User: The target is the DUF4430 domain-containing protein from unclassified Nitratiruptor.

Target sequence, possibly a single domain: MALPKMKEGIRQADLANVKSKVTAIRSALQVEKTKNILKGKDPYPDKLDDGTCLFGAIFNGECTPDQTHGGYWREINATTYEAKLKSGDIIRFIYNPSNGTFTCVPTNTSDSLCNNF

Starting antibody Fv, numbered sequentially along each chain: VH: EVQLVESGGGLEQPGGSLRLSCAGSGFTFSSYPMTWVRQAPGKGLEWVSSISQKGTRIYYADSVKGRFTISRDNSKNTLYLQMNSLRAEDTAVYYCAKIAFVQVGYNAGWIMDVWGQGTTVTVSS VL: DIVMTQSPLSLPVTPGEPASISCRSSQSLRDKGGTSYLDWYLQKSGQSPQLLIYLVSNRASGVPDRFSGSGSGTDFTLKISRVEAEDVGFYYCMQTFQTPYTFGQGTKLEIK

The two are predicted to dock like this:
């Protein structure tokens, strides 16, 4: 009984960390929009990585730890990012550079994880 | 109705210059990336250049780098292609196209959803 | 550059019969998440190209369901279940995986 409760608590902690990062990403995108519009530039970057750091394009070059460095996140491509929980669950997000949205997308038949976002 | 209308094509000598225009209507021009695609007589399609919504990201095919310049004036809803140092192999119909972001299920990408009718460029001596 | 190779280049078809067009890329068009970046365009005689299929298998708005796409990685197929007279024209595959974006050489579909 103790081991299943510990695993459930770890999964909920992982999900909470992913939720917090999604909120930060969405807020940072609004800050980028405002900065870039004032400079006459495209409001949103074409990708969220800056070539060196995961999500560096919206966090002033600060690196988010990726999955190979103990973090939750990886870049699939410029518009697709995934978080992987310790449970093995994968949560996919689509970044739309045209409007600055960062949206959880359901996979195949089981998608209740997106309700958290 | 979303429309794109190219103009500025014509006959030019090798080494000469032309400027193509593409006027957009029926959509918020500044919200979409734009593209030029060309088609030589009797040949297939060739991507030439793309430009971001505000013009800060620009891409060219190798065959035109250094000779062609893509630009846009969002206040006039117009896309441009300045073609310098023209060669016979630049002879083609030039199409402009609107790029849209699409999402289906968990897949997403960029498509050329609306095309103009084309303007013809002929380069010959 | 990614070279896109179509087969056949000419495809005469009897009306009502199926048609199949192959497109192969010189390198994989698949990203780390398994999505392949391959689109199909149709250019009818005297007209501009129009989008048929995007991201391998998704029909563009207004495209009849007799058109379908499949494949992944380097090998892709466009199928027409029953060819109609209005389907005549040139079909092009296009990769948008990396610049420079490239088209196949085209397949002419015609009624025999």
């Amino acid at each position: 009984m103790a081991l299943p409760k510990m695993k459930e608590g770890i999964r909920q902690a992982d999900l909470a960390n992913v939720k917090s990062k999604v909120t930060a990403i969405r807020s940072a995108l609004q800050v980028e929009k405002t900065k870039n519009i004032l400079k006459g530039k495209d409001p949103y970057p074409d990708k969220l990585d800056d070539g060196t750091c995961l999500f560096g394009a919206i966090f002033n070059g600060e690196c988010t730890p990726d999955q190979t460095h103990g973090g939750y996140w990886r870049e699939i491509n410029a518009t697709t990012y995934e978080a992987k929980l310790k449970s093995g669950d994968i949560i996919r997000f689509i970044y739309n550079p045209s409007n600055g949205t960062f949206t959880c997308v359901p996979t195949n038949t089981s998608d209740s994880l997106c309700n958290n976002f | 109705e979303v429309q794109l209308v190219e103009s500025g094509g014509g006959l030019e000598q090798p080494g000469g210059s032309l400027r193509l225009s593409c006027a957009g209507s029926g959509f918020t021009f500044s919200s979409y990336p734009m593209t030029w695609v060309r088609q030589a007589p009797g040949k297939g399609l060739e991507w030439v250049s793309s430009i971001s919504q505000k013009g800060t990201r620009i891409y060219y095919a190798d065959s035109v780098k250094g000779r062609f310049t893509i630009s846009r004036d969002n206040s006039k809803n117009t896309l441009y292609l300045q073609m310098n140092s023209l060669r016979a192999e630049d002879t083609a119909v030039y199409y402009c196209a609107k790029i849209a972001f699409v999402q289906v299920g968990y897949n997403a990408g960029w498509i050329m959803d609306v095309w103009g009718q084309g303007t013809t460029v002929t380069v010959s001596s | 550059d990614i070279v896109m190779t179509q087969s056949p280049l000419s495809l005469p078809v009897t009306p009502g019969e199926p048609a199949s067009i192959s497109c192969r890329s010189s390198q994989s068009l698949r990203d780390k998440g398994g999505t392949s970046y391959l689109d199909w365009y149709l250019q009818k005689s005297g007209q501009s190209p129009q989008l048929l299929i995007y991201l391998v298998s998704n029909r563009a708005s207004g495209v009849p369901d007799r058109f379908s796409g499949s494949g992944s990685g380097t090998d892709f197929t466009l199928k027409i279940s029953r060819v109609e007279a209005e389907d005549v024209g040139f079909y092009y595959c296009m990769q948008t995986f990396q610049t420079p974006y490239t088209f196949g050489q085209g397949t002419k579909l015609e009624i025999k």

Reply: All structures and binding effects here are computational predictions, not experimental measurements.

User: Is predicted binding preserved, improved or reduced after mutating heavy-chain threonine 56 to glycine and light-chain glycine 33 to serine?

Reply: Greatly improved, so this variant becomes the incumbent, the design that later mutations build on. In CDR-L1, Ser33 keeps glycine's backbone hydrogen bond to target Arg92 and adds a bond to target Asn77, while light-chain Lys32 loses its bond to the backbone of target Glu75. In CDR-H2, Gly56 gives up threonine's packing against target Lys41 and hydrogen bond to Asp42. This pair alone cannot show which mutation helps.

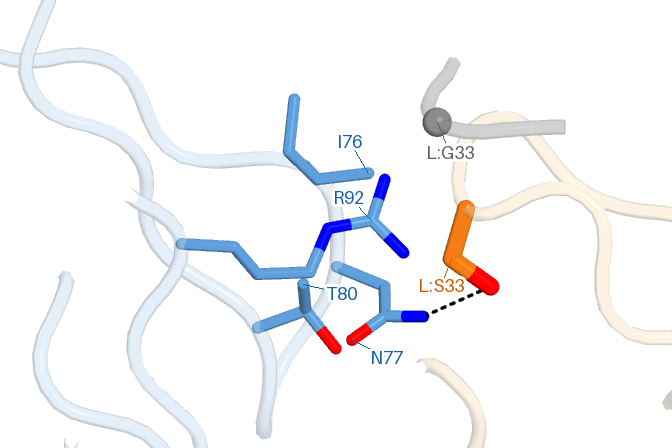
Light-chain glycine 33 to serine, with the old residue gray, the new one orange, and target Ile76, Asn77, Thr80 and Arg92 blue. Dashes in these pictures mark polar contacts in a single prediction; only those that persist from model to model count as bonds in the text.

User: True or false: mutating heavy-chain serine 52 to histidine gives weaker predicted binding than the incumbent's.

Reply: True, far weaker. Ser52 in CDR-H2 hydrogen bonds to target Asp42, whereas the histidine variant cannot be placed reliably on the target. The ring may be too bulky for a site that suits a small hydroxyl.

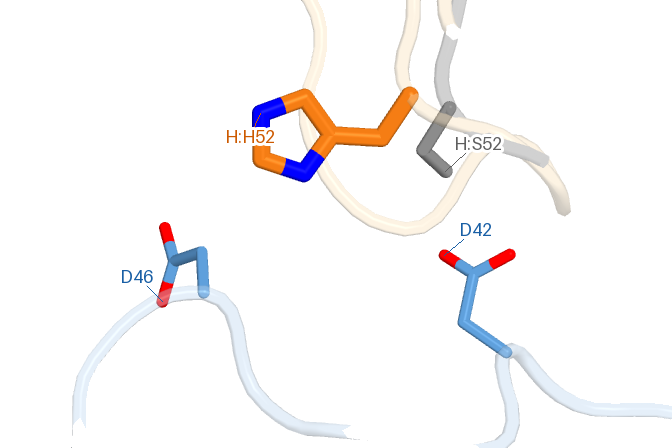
Heavy-chain serine 52 to histidine, with target Asp42 and Asp46.

User: Claim: the variant with heavy-chain serine 31 to leucine and the incumbent bind about equally. True or false?

Reply: False; the variant is predicted to bind worse. Either residue at this CDR-H1 position only grazes target Ser98, and heavy-chain Lys54 loses its packing against target Pro43. Leucine probably adds hydrophobic surface with nowhere to bury it.

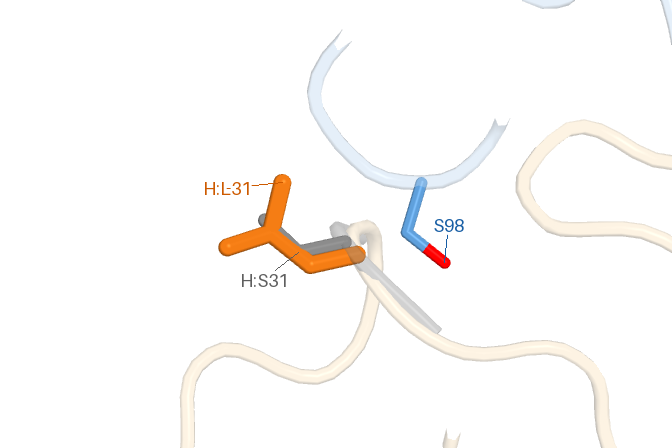
Heavy-chain serine 31 to leucine, with target Ser98.

User: Does mutating heavy-chain glycine 105 to tyrosine and tryptophan 110 to isoleucine leave binding unchanged?

Reply: No, predicted binding drops sharply. In the incumbent's CDR-H3, Gly105 brushes target Val105 and Trp110 rests on target Pro97. The variant has no dependable bound structure. Losing an aromatic ring against proline could be responsible, as could crowding where glycine sat.

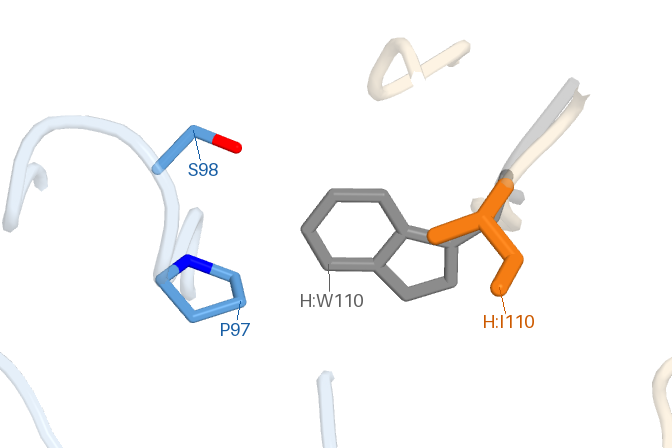
Heavy-chain tryptophan 110 to isoleucine, with target Pro97 and Ser98.

User: Is binding preserved, improved or reduced after mutating heavy-chain glycine 56 to threonine?

Reply: Improved, by prediction, and this becomes the incumbent. Where glycine hardly reaches target Asp42, threonine restores the hydrogen bond, along with packing against target Lys41. Light-chain Ser33 is now the only difference from the start, so it earns the credit for the earlier gain.

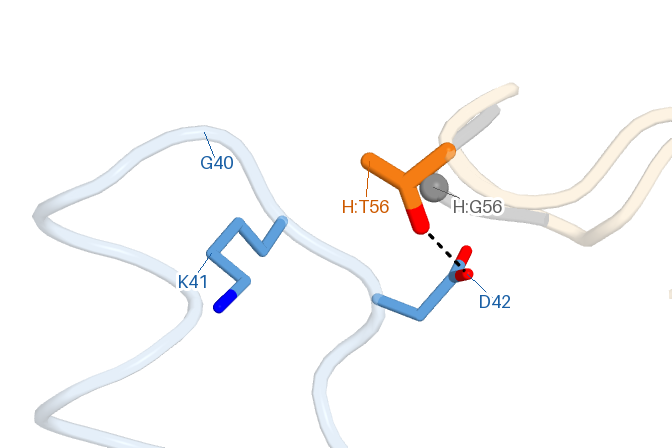
Heavy-chain glycine 56 to threonine, with target Gly40, Lys41 and Asp42.

User: True or false: the variant with heavy-chain lysine 54 to phenylalanine binds less tightly than the incumbent.

Reply: False; it is predicted to bind more tightly and takes over as incumbent. Phe54 in CDR-H2 keeps lysine's backbone hydrogen bond to target Asp42 and its packing along target Lys41, Asp42 and Pro43, and also reaches Gly40. Heavy-chain Thr56 shifts its packing from Lys41 to Asp42 and gains a bond to that residue's backbone. The ring plausibly covers this target loop better while removing a positive charge beside Lys41.

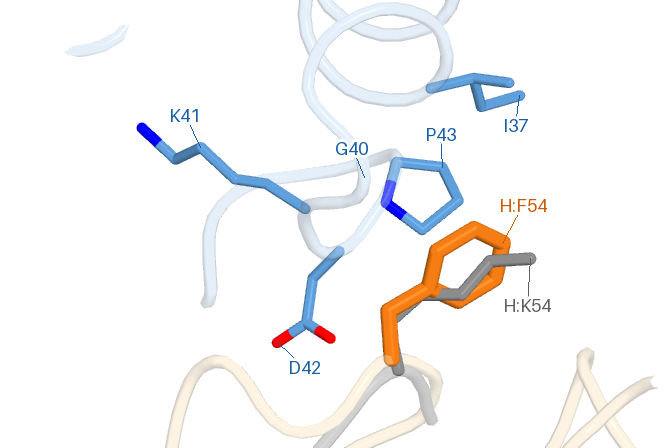
Heavy-chain lysine 54 to phenylalanine, with target Gly40, Lys41, Asp42 and Pro43.

User: Claim: mutating heavy-chain glutamine 53 to arginine and threonine 56 to glycine leaves binding about equal to the incumbent's. True or false?

Reply: False; computed binding is worse. Arg53 in CDR-H2 keeps the backbone bond to target Asp42, lies against target Pro43 and Ser98, and bonds to the Ser98 backbone. Light-chain Ser33 also gains contact with target Thr80. Gly56, however, replaces threonine's packing and hydrogen bonds at Asp42 with a backbone bond alone. Either mutation could contribute to the loss.

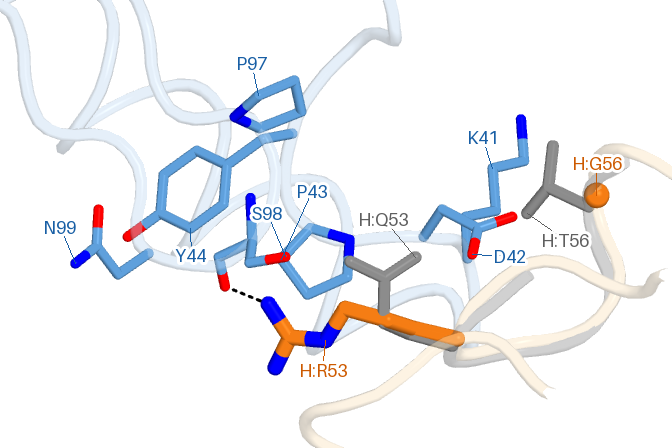
Heavy-chain glutamine 53 to arginine and threonine 56 to glycine, with target Lys41, Asp42, Pro43 and Ser98.

User: Does mutating heavy-chain glutamine 53 to lysine and phenylalanine 54 to arginine leave binding unchanged?

Reply: No, modelled binding falls steeply. Lys53 trades the backbone bond to target Asp42 for contact with target Pro43 and a bond to the Ser98 backbone. Arg54 retains phenylalanine's contacts and adds a bond to the backbone of target Lys41, while heavy-chain Thr56 stops packing against Asp42. Adjacent positive charges near Lys41 may be unfavorable, though neither mutation is isolated.

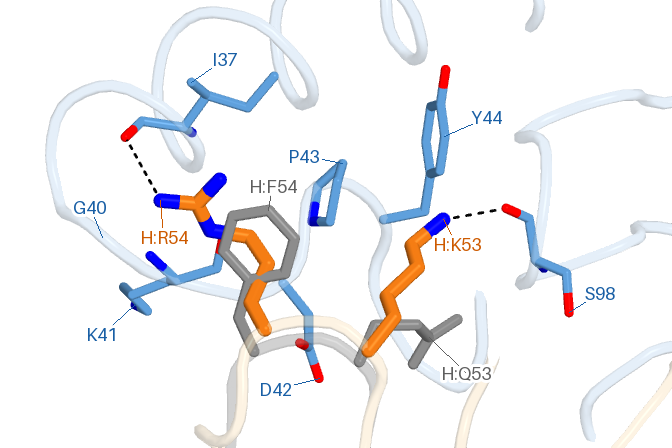
Heavy-chain glutamine 53 to lysine and phenylalanine 54 to arginine, with target Lys41, Asp42, Pro43 and Ser98.

User: Is predicted binding preserved, improved or reduced after mutating heavy-chain threonine 56 to glycine and light-chain serine 33 to glycine?

Reply: Reduced. Gly56 again holds target Asp42 only through its backbone. Gly33 loses serine's backbone bond to target Arg92, and heavy-chain Tyr106 loses its own. Heavy-chain Trp110 gains contact with target Ser98 and light-chain Lys32 regains its bond to target Glu75, but these apparently do not compensate.

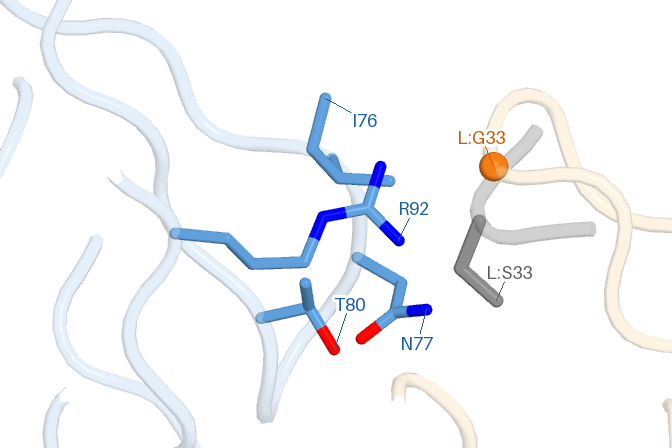
Light-chain serine 33 to glycine, with target Ile76, Asn77, Thr80 and Arg92.

User: True or false: the variant with heavy-chain serine 52 to lysine and light-chain serine 33 to histidine binds less tightly than the incumbent.

Reply: True, it is predicted to bind far less tightly. The incumbent's serines bond to target Asp42 and Arg92 respectively, while the variant's placement is too uncertain to assign contacts. Either larger side chain might crowd its site; a charge complementary to Asp42 does not rescue the pair.

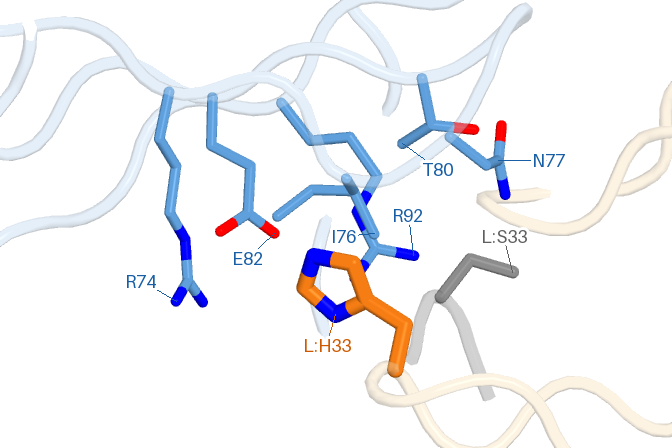
Light-chain serine 33 to histidine, with target Ile76, Asn77, Thr80 and Arg92.

User: Claim: the variant with heavy-chain serine 31 to leucine and light-chain aspartate 31 to histidine binds about as well as the incumbent. True or false?

Reply: False; expected binding is much worse. Heavy-chain Leu31, like serine, only skims target Ser98. In CDR-L1, His31 keeps aspartate's hydrogen bond to target Asn77 and adds packing there and on Ile76, so the contacts do not explain the drop. Leucine alone costs less in an earlier design, suggesting that histidine adds to the harm.

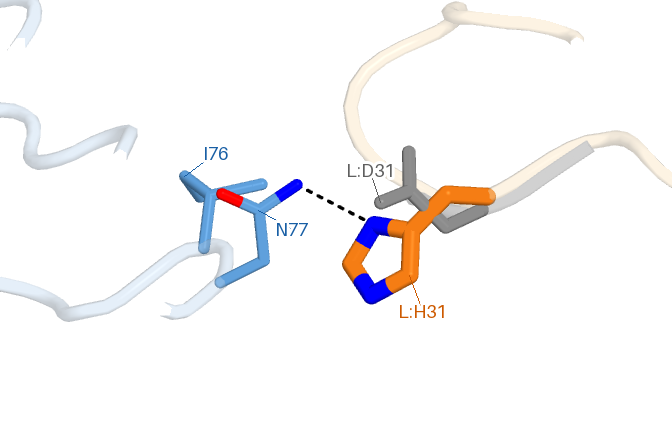
Light-chain aspartate 31 to histidine, with target Ile76 and Asn77.

User: Does mutating light-chain lysine 32 to tryptophan leave binding unchanged?

Reply: No, predicted binding goes down. Lys32 in CDR-L1 lies against target Ile76, whereas tryptophan makes only glancing contact with target Ile76 and Arg92. A flexible chain seems to fit this strand better than a rigid ring.

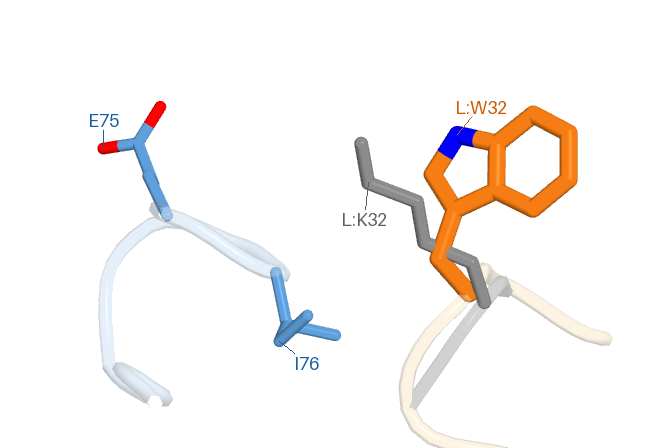
Light-chain lysine 32 to tryptophan, with target Glu75 and Ile76.

User: Is computed binding preserved, improved or reduced after mutating only heavy-chain glutamine 53 to arginine?

Reply: Reduced. Arginine keeps the backbone bond to target Asp42 and again adds packing against target Pro43 and Ser98, with a bond to the latter's backbone. Heavy-chain Thr56 and Arg57 also gain contacts with Asp42. These gains leave the loss unexplained, though partly burying a charge may cost more than they return.

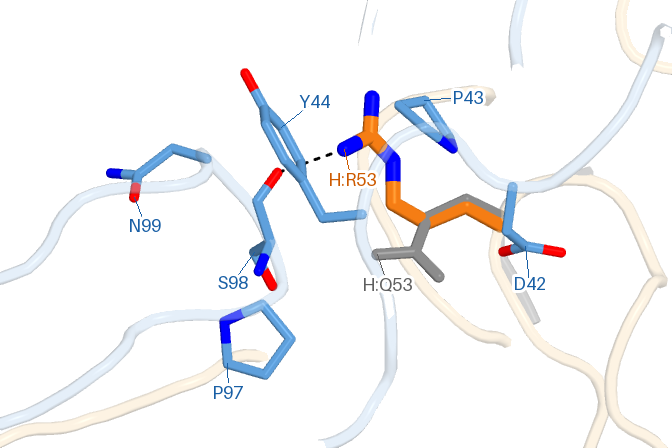
Heavy-chain glutamine 53 to arginine, with target Asp42, Pro43 and Ser98.

User: True or false: mutating heavy-chain phenylalanine 101 to leucine and glycine 105 to serine weakens binding relative to the incumbent.

Reply: True, and the predicted loss is large. In the incumbent's CDR-H3, Phe101 covers target Thr79, Ile94, Asn96 and Pro97, and Gly105 just reaches target Val105. No trustworthy binding arrangement emerges for the variant. Leucine may underfill that patch, or the loop may need glycine's flexibility.

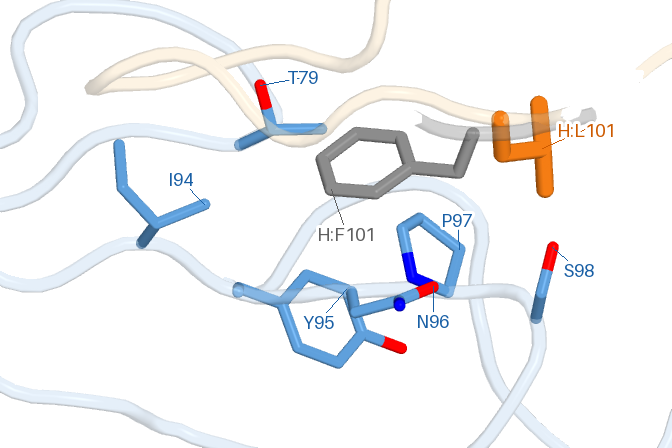
Heavy-chain phenylalanine 101 to leucine, overlaid on the incumbent's pose, with target Thr79, Ile94, Asn96 and Pro97.

User: Claim: the variant with heavy-chain threonine 56 to serine and the incumbent bind about equally. True or false?

Reply: True, about equally by prediction, so the incumbent stays. Serine reproduces threonine's packing against target Asp42 and its bonds to that residue's side chain and backbone. The shared hydroxyl appears to matter more than threonine's methyl group.

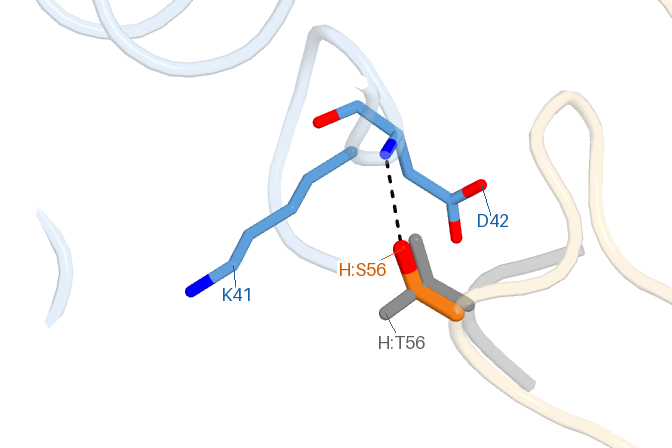
Heavy-chain threonine 56 to serine, with target Lys41 and Asp42.

User: Which design is best overall?

Reply: The incumbent, carrying heavy-chain lysine 54 to phenylalanine and light-chain glycine 33 to serine. It is predicted to bind far better than the start, with a confidently modelled interface.

Final sequence: VH: EVQLVESGGGLEQPGGSLRLSCAGSGFTFSSYPMTWVRQAPGKGLEWVSSISQFGTRIYYADSVKGRFTISRDNSKNTLYLQMNSLRAEDTAVYYCAKIAFVQVGYNAGWIMDVWGQGTTVTVSS VL: DIVMTQSPLSLPVTPGEPASISCRSSQSLRDKSGTSYLDWYLQKSGQSPQLLIYLVSNRASGVPDRFSGSGSGTDFTLKISRVEAEDVGFYYCMQTFQTPYTFGQGTKLEIK

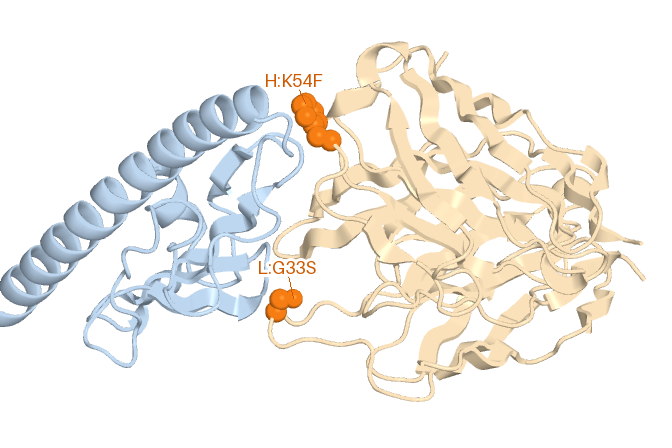
The final complex, with the target pale blue, the antibody pale orange, and heavy-chain Phe54 and light-chain Ser33 as orange spheres.

User: What does this target want from a binder?

Reply: Around target Asp42, the predictions favor small hydroxyl side chains: serine at heavy-chain 52, and threonine or serine at 56. They prefer neutral heavy-chain Gln53 and aromatic Phe54 along the same target loop, while heavy-chain Arg57 forms a salt bridge with target Asp46.

Aromatic heavy-chain Phe101, Tyr106 and Trp110 cover the surface around target Arg92, Ile94 and Pro97, although no variant isolates their contributions. Near target Ile76, Asn77 and Arg92, the favored light-chain residues are polar Asp31, flexible Lys32 and especially small Ser33.

The predictions discourage bulk at heavy-chain 52 and light-chain 32, positive charge at heavy-chain 53 and 54, glycine at heavy-chain 56 and leucine at heavy-chain 31. Histidine at light-chain 31 or 33 and replacements for heavy-chain Gly105 are suspect, but appear only in paired mutations. Extra contacts alone do not ensure better predicted binding.